A binder for this site has to solve two chemical problems at once: pairing with exposed, flexible charged side chains on the target's loops, and covering the nonpolar groups on its neighbouring strands. Water competes for every polar contact, so geometry matters as well as charge. The target is a SET domain-containing protein from Ochrophyta, possibly a single domain of it, and the binder is an 89-residue helical miniprotein.

Target sequence: MSSVIPAESKIDCSKVYVKQSNFSNEETGMFDGAFAAVAFKEGDLIEKGVMRRLPDGFDGNTCPYIFTWSTERPNKTWGMGSGCAPFYNTCKEGTANTRMVRYFDEDRFEIFATRDIAKDEELLHTYISLKWRTCFQELNDIVHQDDSEHKSEES

Starting binder: SFMLNMKLASIDAQLKIVKGQISMYEDIEAALQKRVARLKKEDEKGNAGEIAATEAQIAAVNATLTTLNKENNRLEIARADVMKAIKAQ

Co-folded model of the target and the binder:
Amino acid sequence: MSSVIPAESKIDCSKVYVKQSNFSNEETGMFDGAFAAVAFKEGDLIEKGVMRRLPDGFDGNTCPYIFTWSTERPNKTWGMGSGCAPFYNTCKEGTANTRMVRYFDEDRFEIFATRDIAKDEELLHTYISLKWRTCFQELNDIVHQDDSEHKSEES
Amino acid sequence: SFMLNMKLASIDAQLKIVKGQISMYEDIEAALQKRVARLKKEDEKGNAGEIAATEAQIAAVNATLTTLNKENNRLEIARADVMKAIKAQ
Repeated sequence: MSSVIPAESKIDCSKVYVKQSNFSNEETGMFDGAFAAVAFKEGDLIEKGVMRRLPDGFDGNTCPYIFTWSTERPNKTWGMGSGCAPFYNTCKEGTANTRMVRYFDEDRFEIFATRDIAKDEELLHTYISLKWRTCFQELNDIVHQDDSEHKSEES
Repeated sequence: SFMLNMKLASIDAQLKIVKGQISMYEDIEAALQKRVARLKKEDEKGNAGEIAATEAQIAAVNATLTTLNKENNRLEIARADVMKAIKAQ
């Protein structure tokens, strides 16, 4: 039977799957990542979804599965992304293969390929906000300095 | 089309600049936040003036970052729109 996500659906994560990240090791610990279920060409839409806003006063800096959901600094709004979004690990801009576009007024997002991506390749966000946040090095440094999770400041 | 690809290249150049500025100001804020934390741990009452001055610097950096984040968001959405137009040809 063919499964097709209707075009009007606000959520489509059918081309992404979740398994243990290729970046898991003794230093970083074991954690999940998002992977391409099909090949993508640069500019292809990988996933679309919605952002559920969390209550005021939630401290998102300690939760690795949520996103900052505003352009304001300091950030006061956090959201939980639908589908596979919580499982994309982050890397510095030059190593990532995806880009999230955030539509804050509509509480939705789109994730695009920033280069050609092979089937089964791990999907990694480009982030702009923190040089010290790499998938591996920042996590190790933060654990020695404080208890911040590697995803809690992503967005 | 040629025009859409030129627009995409222009947006990408602007994004590179804005993202570099955001990264720089975020590093500055992180350093200032660490300074505030250290001053509070050492002697919050005795360092109250220096803490307040440093927090004022953080507020100024955050105002700049708010502007840069708004511009980055506008550019990312514009880029997505251009990409959709290119793919629709």

All structures and binding outcomes here come from computation, not from measurement. In the starting model, the binder's first helix brings acidic side chains to the target's Arg73 and Lys131. Its second helix runs from the target's loop at Thr71 to Arg73 across to strand residues including Val101, Tyr103 and Phe112. Each trial mutates the current lead, initially this starting design, and is compared with it.

The first trial changes Lys19 to Gln in the binder's first helix and is predicted to be strongly deleterious. Lys19 only grazes the target's Ile128, yet the variant cannot be placed reliably on the target. Gln removes a positive charge, but so faint a contact does not explain the loss.

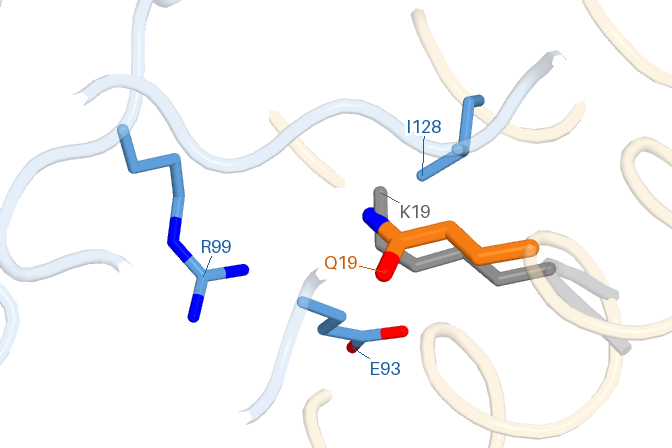
Lys19 to Gln, superimposed on the earlier pose near the target's Glu93, Arg99 and Ile128, with the old side chain gray, the new one orange and target residues blue. These views use one predicted model apiece and draw its polar contacts as dashes; the text counts only contacts that most of the models share.

Changing Asp27 to Ser, on the same helix, is also predicted to be strongly deleterious. Asp27 forms a salt bridge with the target's Lys131, and the variant has no dependable binding pose. A serine hydroxyl can accept a hydrogen bond but offers no countercharge, which suggests that the ion pair helps locate this helix.

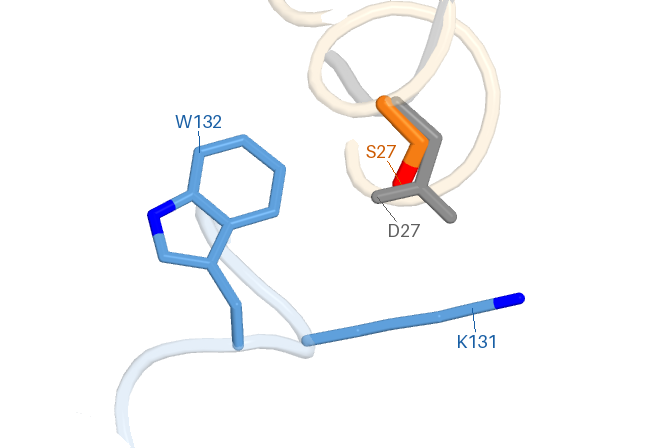
Asp27 to Ser, overlaid on the earlier pose beside the target's Lys131 and Trp132.

In the second helix, Asn62 to His gives a change predicted to be highly deleterious. Asn62 rests against the target's Arg73; with His, no convincing complex emerges. The imidazole ring may be too bulky for a spot that a small amide fills.

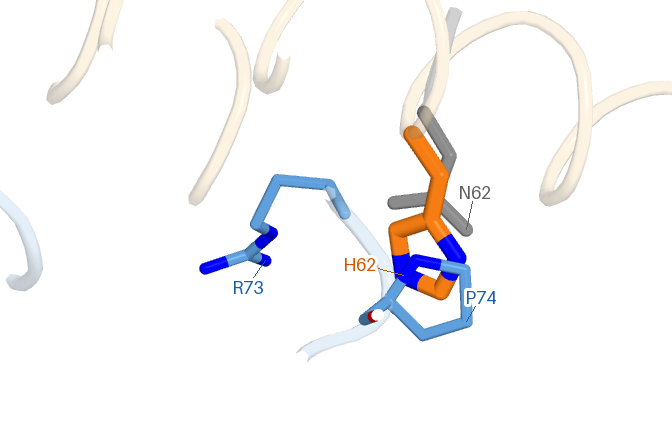
Asn62 to His, placed on the earlier pose with the target's Arg73 and Pro74.

The next trial takes Glu26 to Ser, and the effect is predicted to be severely deleterious. This first-helix glutamate pairs with the target's Arg73 and lies against its Ser129. Serine gives up both charge and reach, a plausible reason why the binder's placement becomes uncertain.

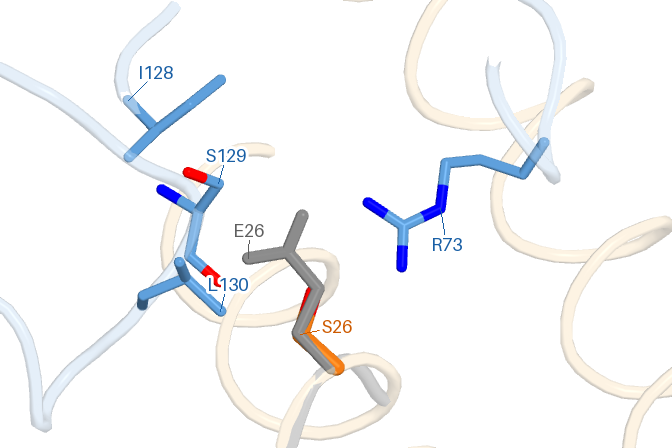
Glu26 to Ser, superimposed on the earlier pose near the target's Arg73, Ile128, Ser129 and Leu130.

One helical turn along, Glu29 to Ile is predicted to be strongly deleterious. Glu29 supplies a second salt bridge to the target's Arg73, and the variant yields no trustworthy pose. A guanidinium group can engage two carboxylates at once, and a branched hydrocarbon presumably cannot stand in for either.

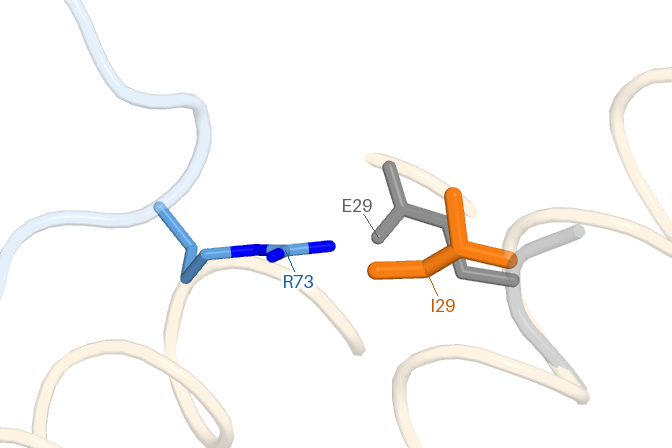
Glu29 to Ile, overlaid on the earlier pose next to the target's Arg73.

Lys70 to Tyr, in the second helix, is predicted to be neutral. The lysine leans on the target's Thr71, whereas the tyrosine finds no lasting partner. The pose shifts, and the binder's Ile28 meets the target's Phe58. The new contact may offset the lost one, and the mutation is not kept.

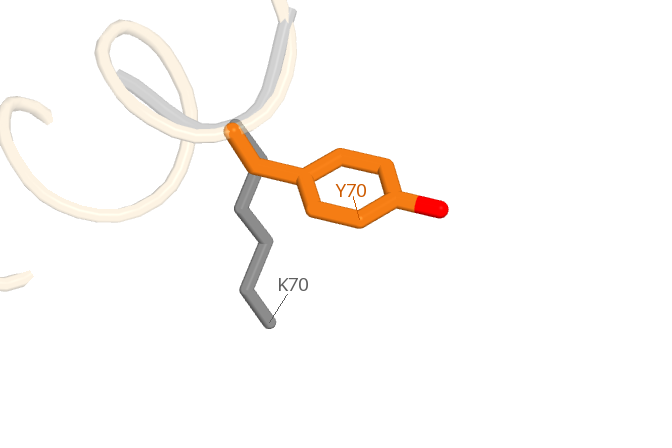
Lys70 to Tyr, with the old binder laid onto the new pose and no target residue near enough to draw.

Combining Glu26 to Asp with Glu29 to Asn is predicted to be strongly deleterious. Both of these binder glutamates pair with the target's Arg73, and the double mutant has no reliable pose. Both side chains shorten and one loses its charge, which probably weakens the hold on the arginine, though this trial cannot apportion the blame.

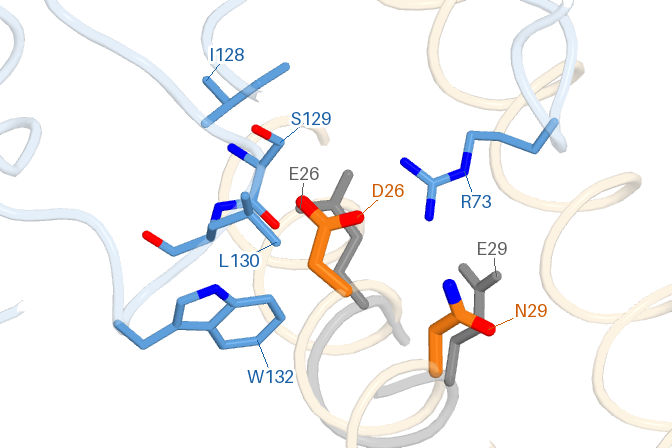
Glu26 to Asp and Glu29 to Asn, set on the earlier pose among the target's Arg73, Ile128, Ser129, Leu130 and Trp132.

Mutating the binder's Glu71 to Arg, in the second helix, is predicted to be beneficial. Neither side chain makes a persistent contact with the target. The pose shifts, however, and the binder's Lys87 gains a hydrogen bond to the backbone of the target's Glu42. The charge reversal may act indirectly, through overall electrostatics or the binder's own structure; the contacts do not settle this. The variant becomes the current lead.

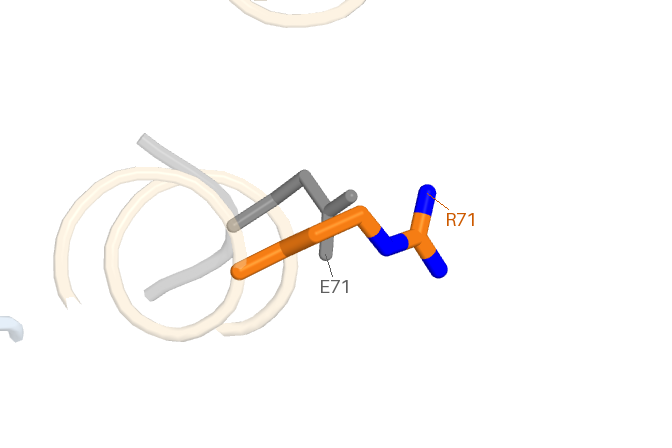
Glu71 to Arg on the binder, with no target residue close enough to be shown.

On this background, Asn62 to Gln is predicted to be highly deleterious. In the current lead, Asn62 nestles against the target's Arg73 and Pro74, while the Gln variant cannot be docked with confidence. Gln keeps the amide and adds just one methylene, so together with the His result it points to a tight limit on size.

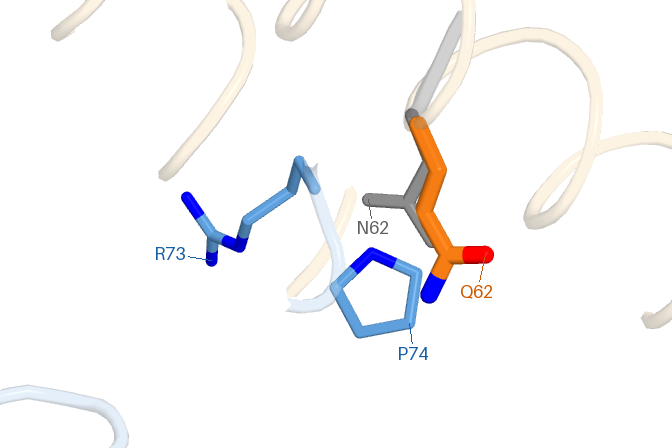
Asn62 to Gln, overlaid on the earlier pose beside the target's Arg73 and Pro74.

For Lys70 to Arg, the effect is predicted to be neutral. Arginine lies against the target's Thr71 just as lysine does, and both are long and positively charged. Considering Tyr as well, this binder position appears tolerant. The current lead keeps Lys70.

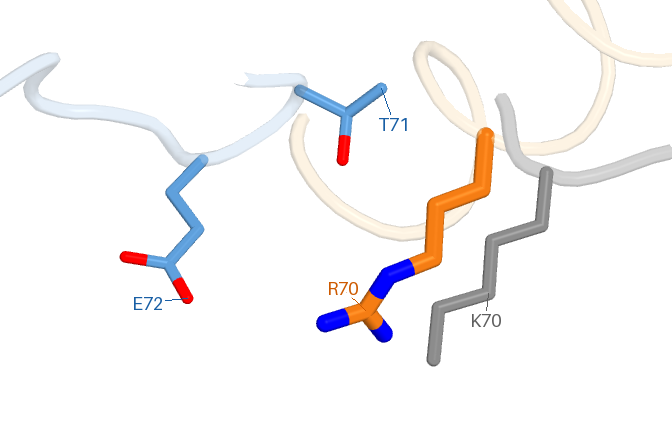
Lys70 to Arg, shown with the target's Thr71 and Glu72.

Further along the second helix, Glu76 to Gln is predicted to be strongly deleterious. Glu76 forms a salt bridge with the target's Arg99, and the variant has no credible pose. Since Gln is almost the same shape, charge is the likely cause. The binder's Arg79 also sits near that target arginine, and the carboxylate may temper their repulsion.

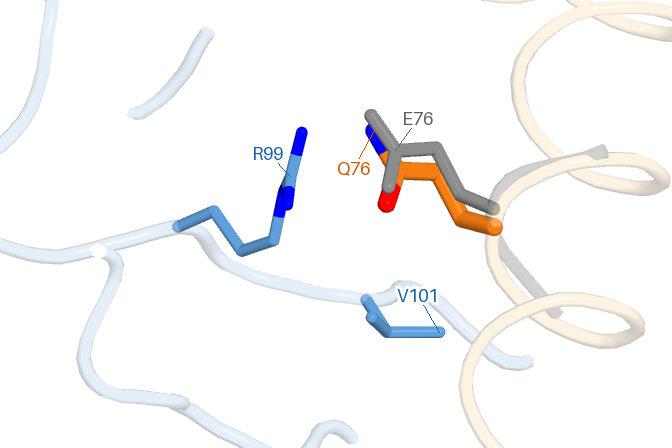
Glu76 to Gln, superimposed on the earlier pose near the target's Arg99 and Val101.

Ala80 to Val, another turn along, is predicted to be beneficial. Both side chains contact the target's Val101 and Phe112, but valine's two extra methyl groups probably fill this nonpolar patch more fully. The gain comes despite losses: the binder's Glu76 no longer pairs with the target's Arg99, Arg79 stops packing against that arginine, and Lys87 loses its bond to the target's Glu42. Thus the Glu76 salt bridge itself is dispensable here, even if the nearby negative charge may still matter. Val80 joins Arg71 in the current lead.

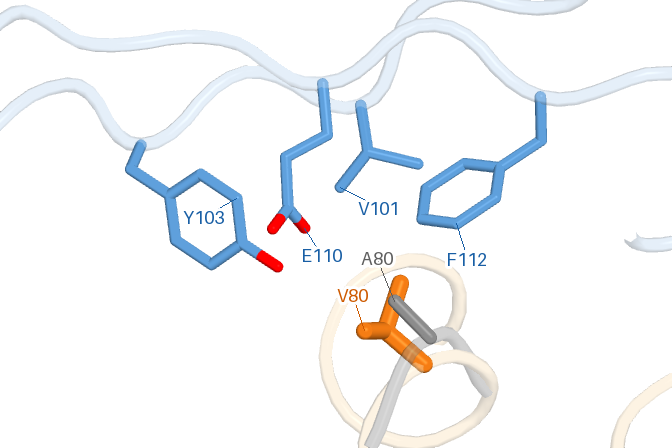
Ala80 to Val, facing the target's Val101, Tyr103, Glu110 and Phe112.

The pairing of Glu26 to Asp with Thr67 to Lys is predicted to be beneficial. The shorter Asp26 keeps the salt bridge to the target's Arg73 but gives up glutamate's hydrogen bond and packing with the target's Ser129. Meanwhile the binder's Ser23 gains a hydrogen bond to the target's Lys131. Position 67, in the second helix, has no stable target contact before or after. Neither mutation can be credited alone, but Asp26 is evidently acceptable in this setting, with Glu29 intact. Both are carried forward.

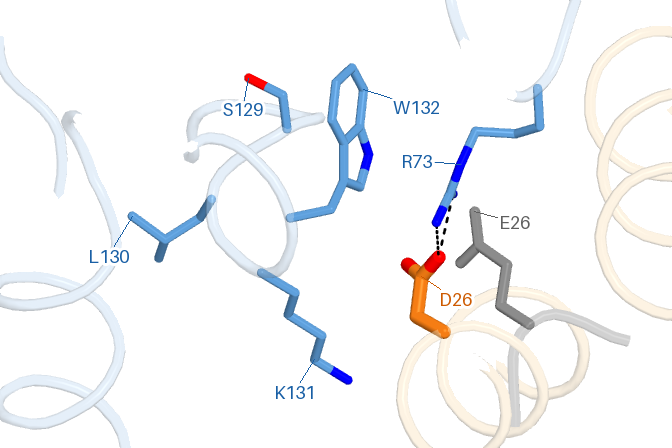
Glu26 to Asp, with the target's Arg73, Ser129, Leu130, Lys131 and Trp132.

Glu29 to Ser together with Asn62 to Val is predicted to be deleterious. Ser29 leaves the target, removing a salt bridge to Arg73, and Val62 touches that arginine but no longer the target's Pro74. The binder's Lys19 and Ile22 gain contact with the target's Ile128, and Asp26 with its Ser129. However, Ser23 loses the target's Lys131, and Lys87 loses both the Gly43 backbone and the Asp44 salt bridge. The added packing seems not to repay these polar losses. A pose does survive, consistent with compact Val fitting where His and Gln may not, but neither mutation is kept.

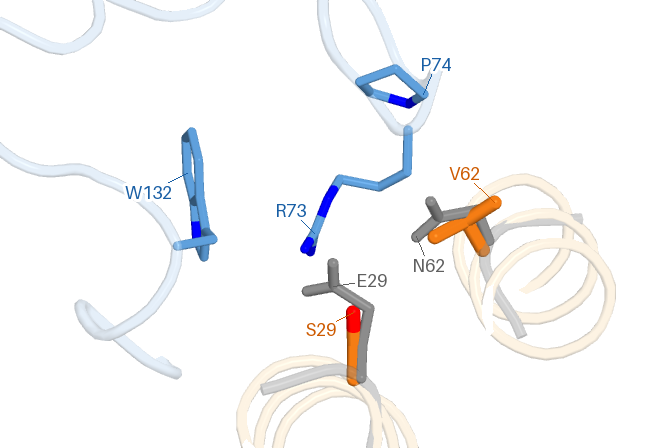
Asn62 to Val and Glu29 to Ser, around the target's Arg73, Pro74 and Trp132.

Enlarging Ile77 to Trp, in the second helix, is predicted to be deleterious. Like isoleucine, tryptophan lies against the target's Tyr103, and it adds a hydrogen bond to the backbone of the target's Arg102. The binder's Asn73 loses its own bond to that backbone, though Glu76 regains the target's Arg99. The indole apparently just trades one hydrogen bond for another, and its bulk may disturb the fit. Ile77 stays.

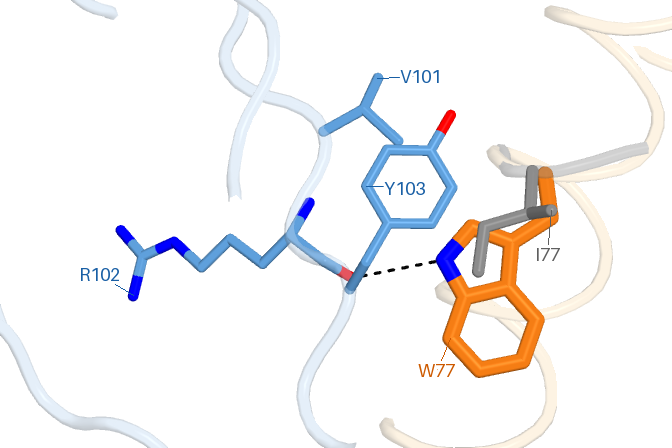
Ile77 to Trp, against the target's Val101, Arg102 and Tyr103.

Asn69 to Val combined with Ile77 to Gly, both in the second helix, is predicted to be strongly deleterious. Val69 contacts the target's Thr71 and Arg73 but cannot make asparagine's hydrogen bond to the Thr71 backbone. Gly77 abandons the target's Tyr103 and scarcely reaches its Val101. The binder's Glu29 also loses the target's Arg73, while Glu76 again pairs with Arg99. Lost bonding, lost packing and glycine's poor helix propensity could all contribute, and the current lead stands.

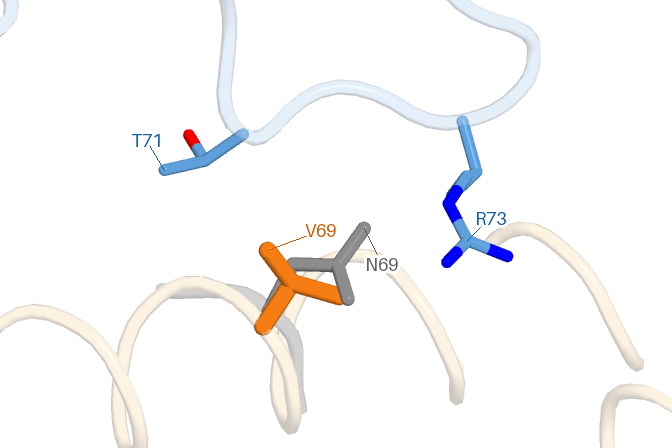
Asn69 to Val, beside the target's Thr71 and Arg73.

The best design overall carries Glu26 to Asp, Thr67 to Lys, Glu71 to Arg and Ala80 to Val. It is predicted to be a large improvement on the start, with a confidently modelled interface.

Final binder: SFMLNMKLASIDAQLKIVKGQISMYDDIEAALQKRVARLKKEDEKGNAGEIAATEAQIAAVNATLTKLNKRNNRLEIARVDVMKAIKAQ

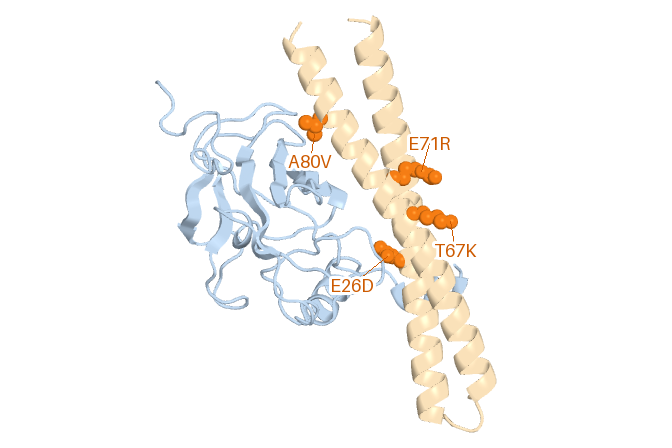
The final complex, with the target pale blue, the binder pale orange and the side chains that differ from the start as orange spheres.

For this target, the predictions favor an acidic first helix: Asp26 and Glu29 on the target's Arg73, and Asp27 on its Lys131, supported by the binder's Ser23. Along the second helix, they favor a compact Asn62 against the target's Arg73 and Pro74, with the amides of Asn69 and Asn73 bonding to the backbone of its Thr71 and Arg102. Medium-sized hydrophobic residues suit the strands, with Ile77 on the target's Tyr103 and Val80 on its Val101 and Phe112. Beyond them, the binder's Lys87 pairs with the target's Asp44.

Binder position 70 tolerates variation, while Arg71, and possibly Lys67, seem to help without steady target contact. Lys19 and Glu76 are worth retaining, although their final contacts do not show why. The predictions argue against neutralizing the acids that face the target's Arg73 and Lys131, lengthening or enlarging binder residue 62, and putting Trp at 77 or pairing Gly77 with Val69.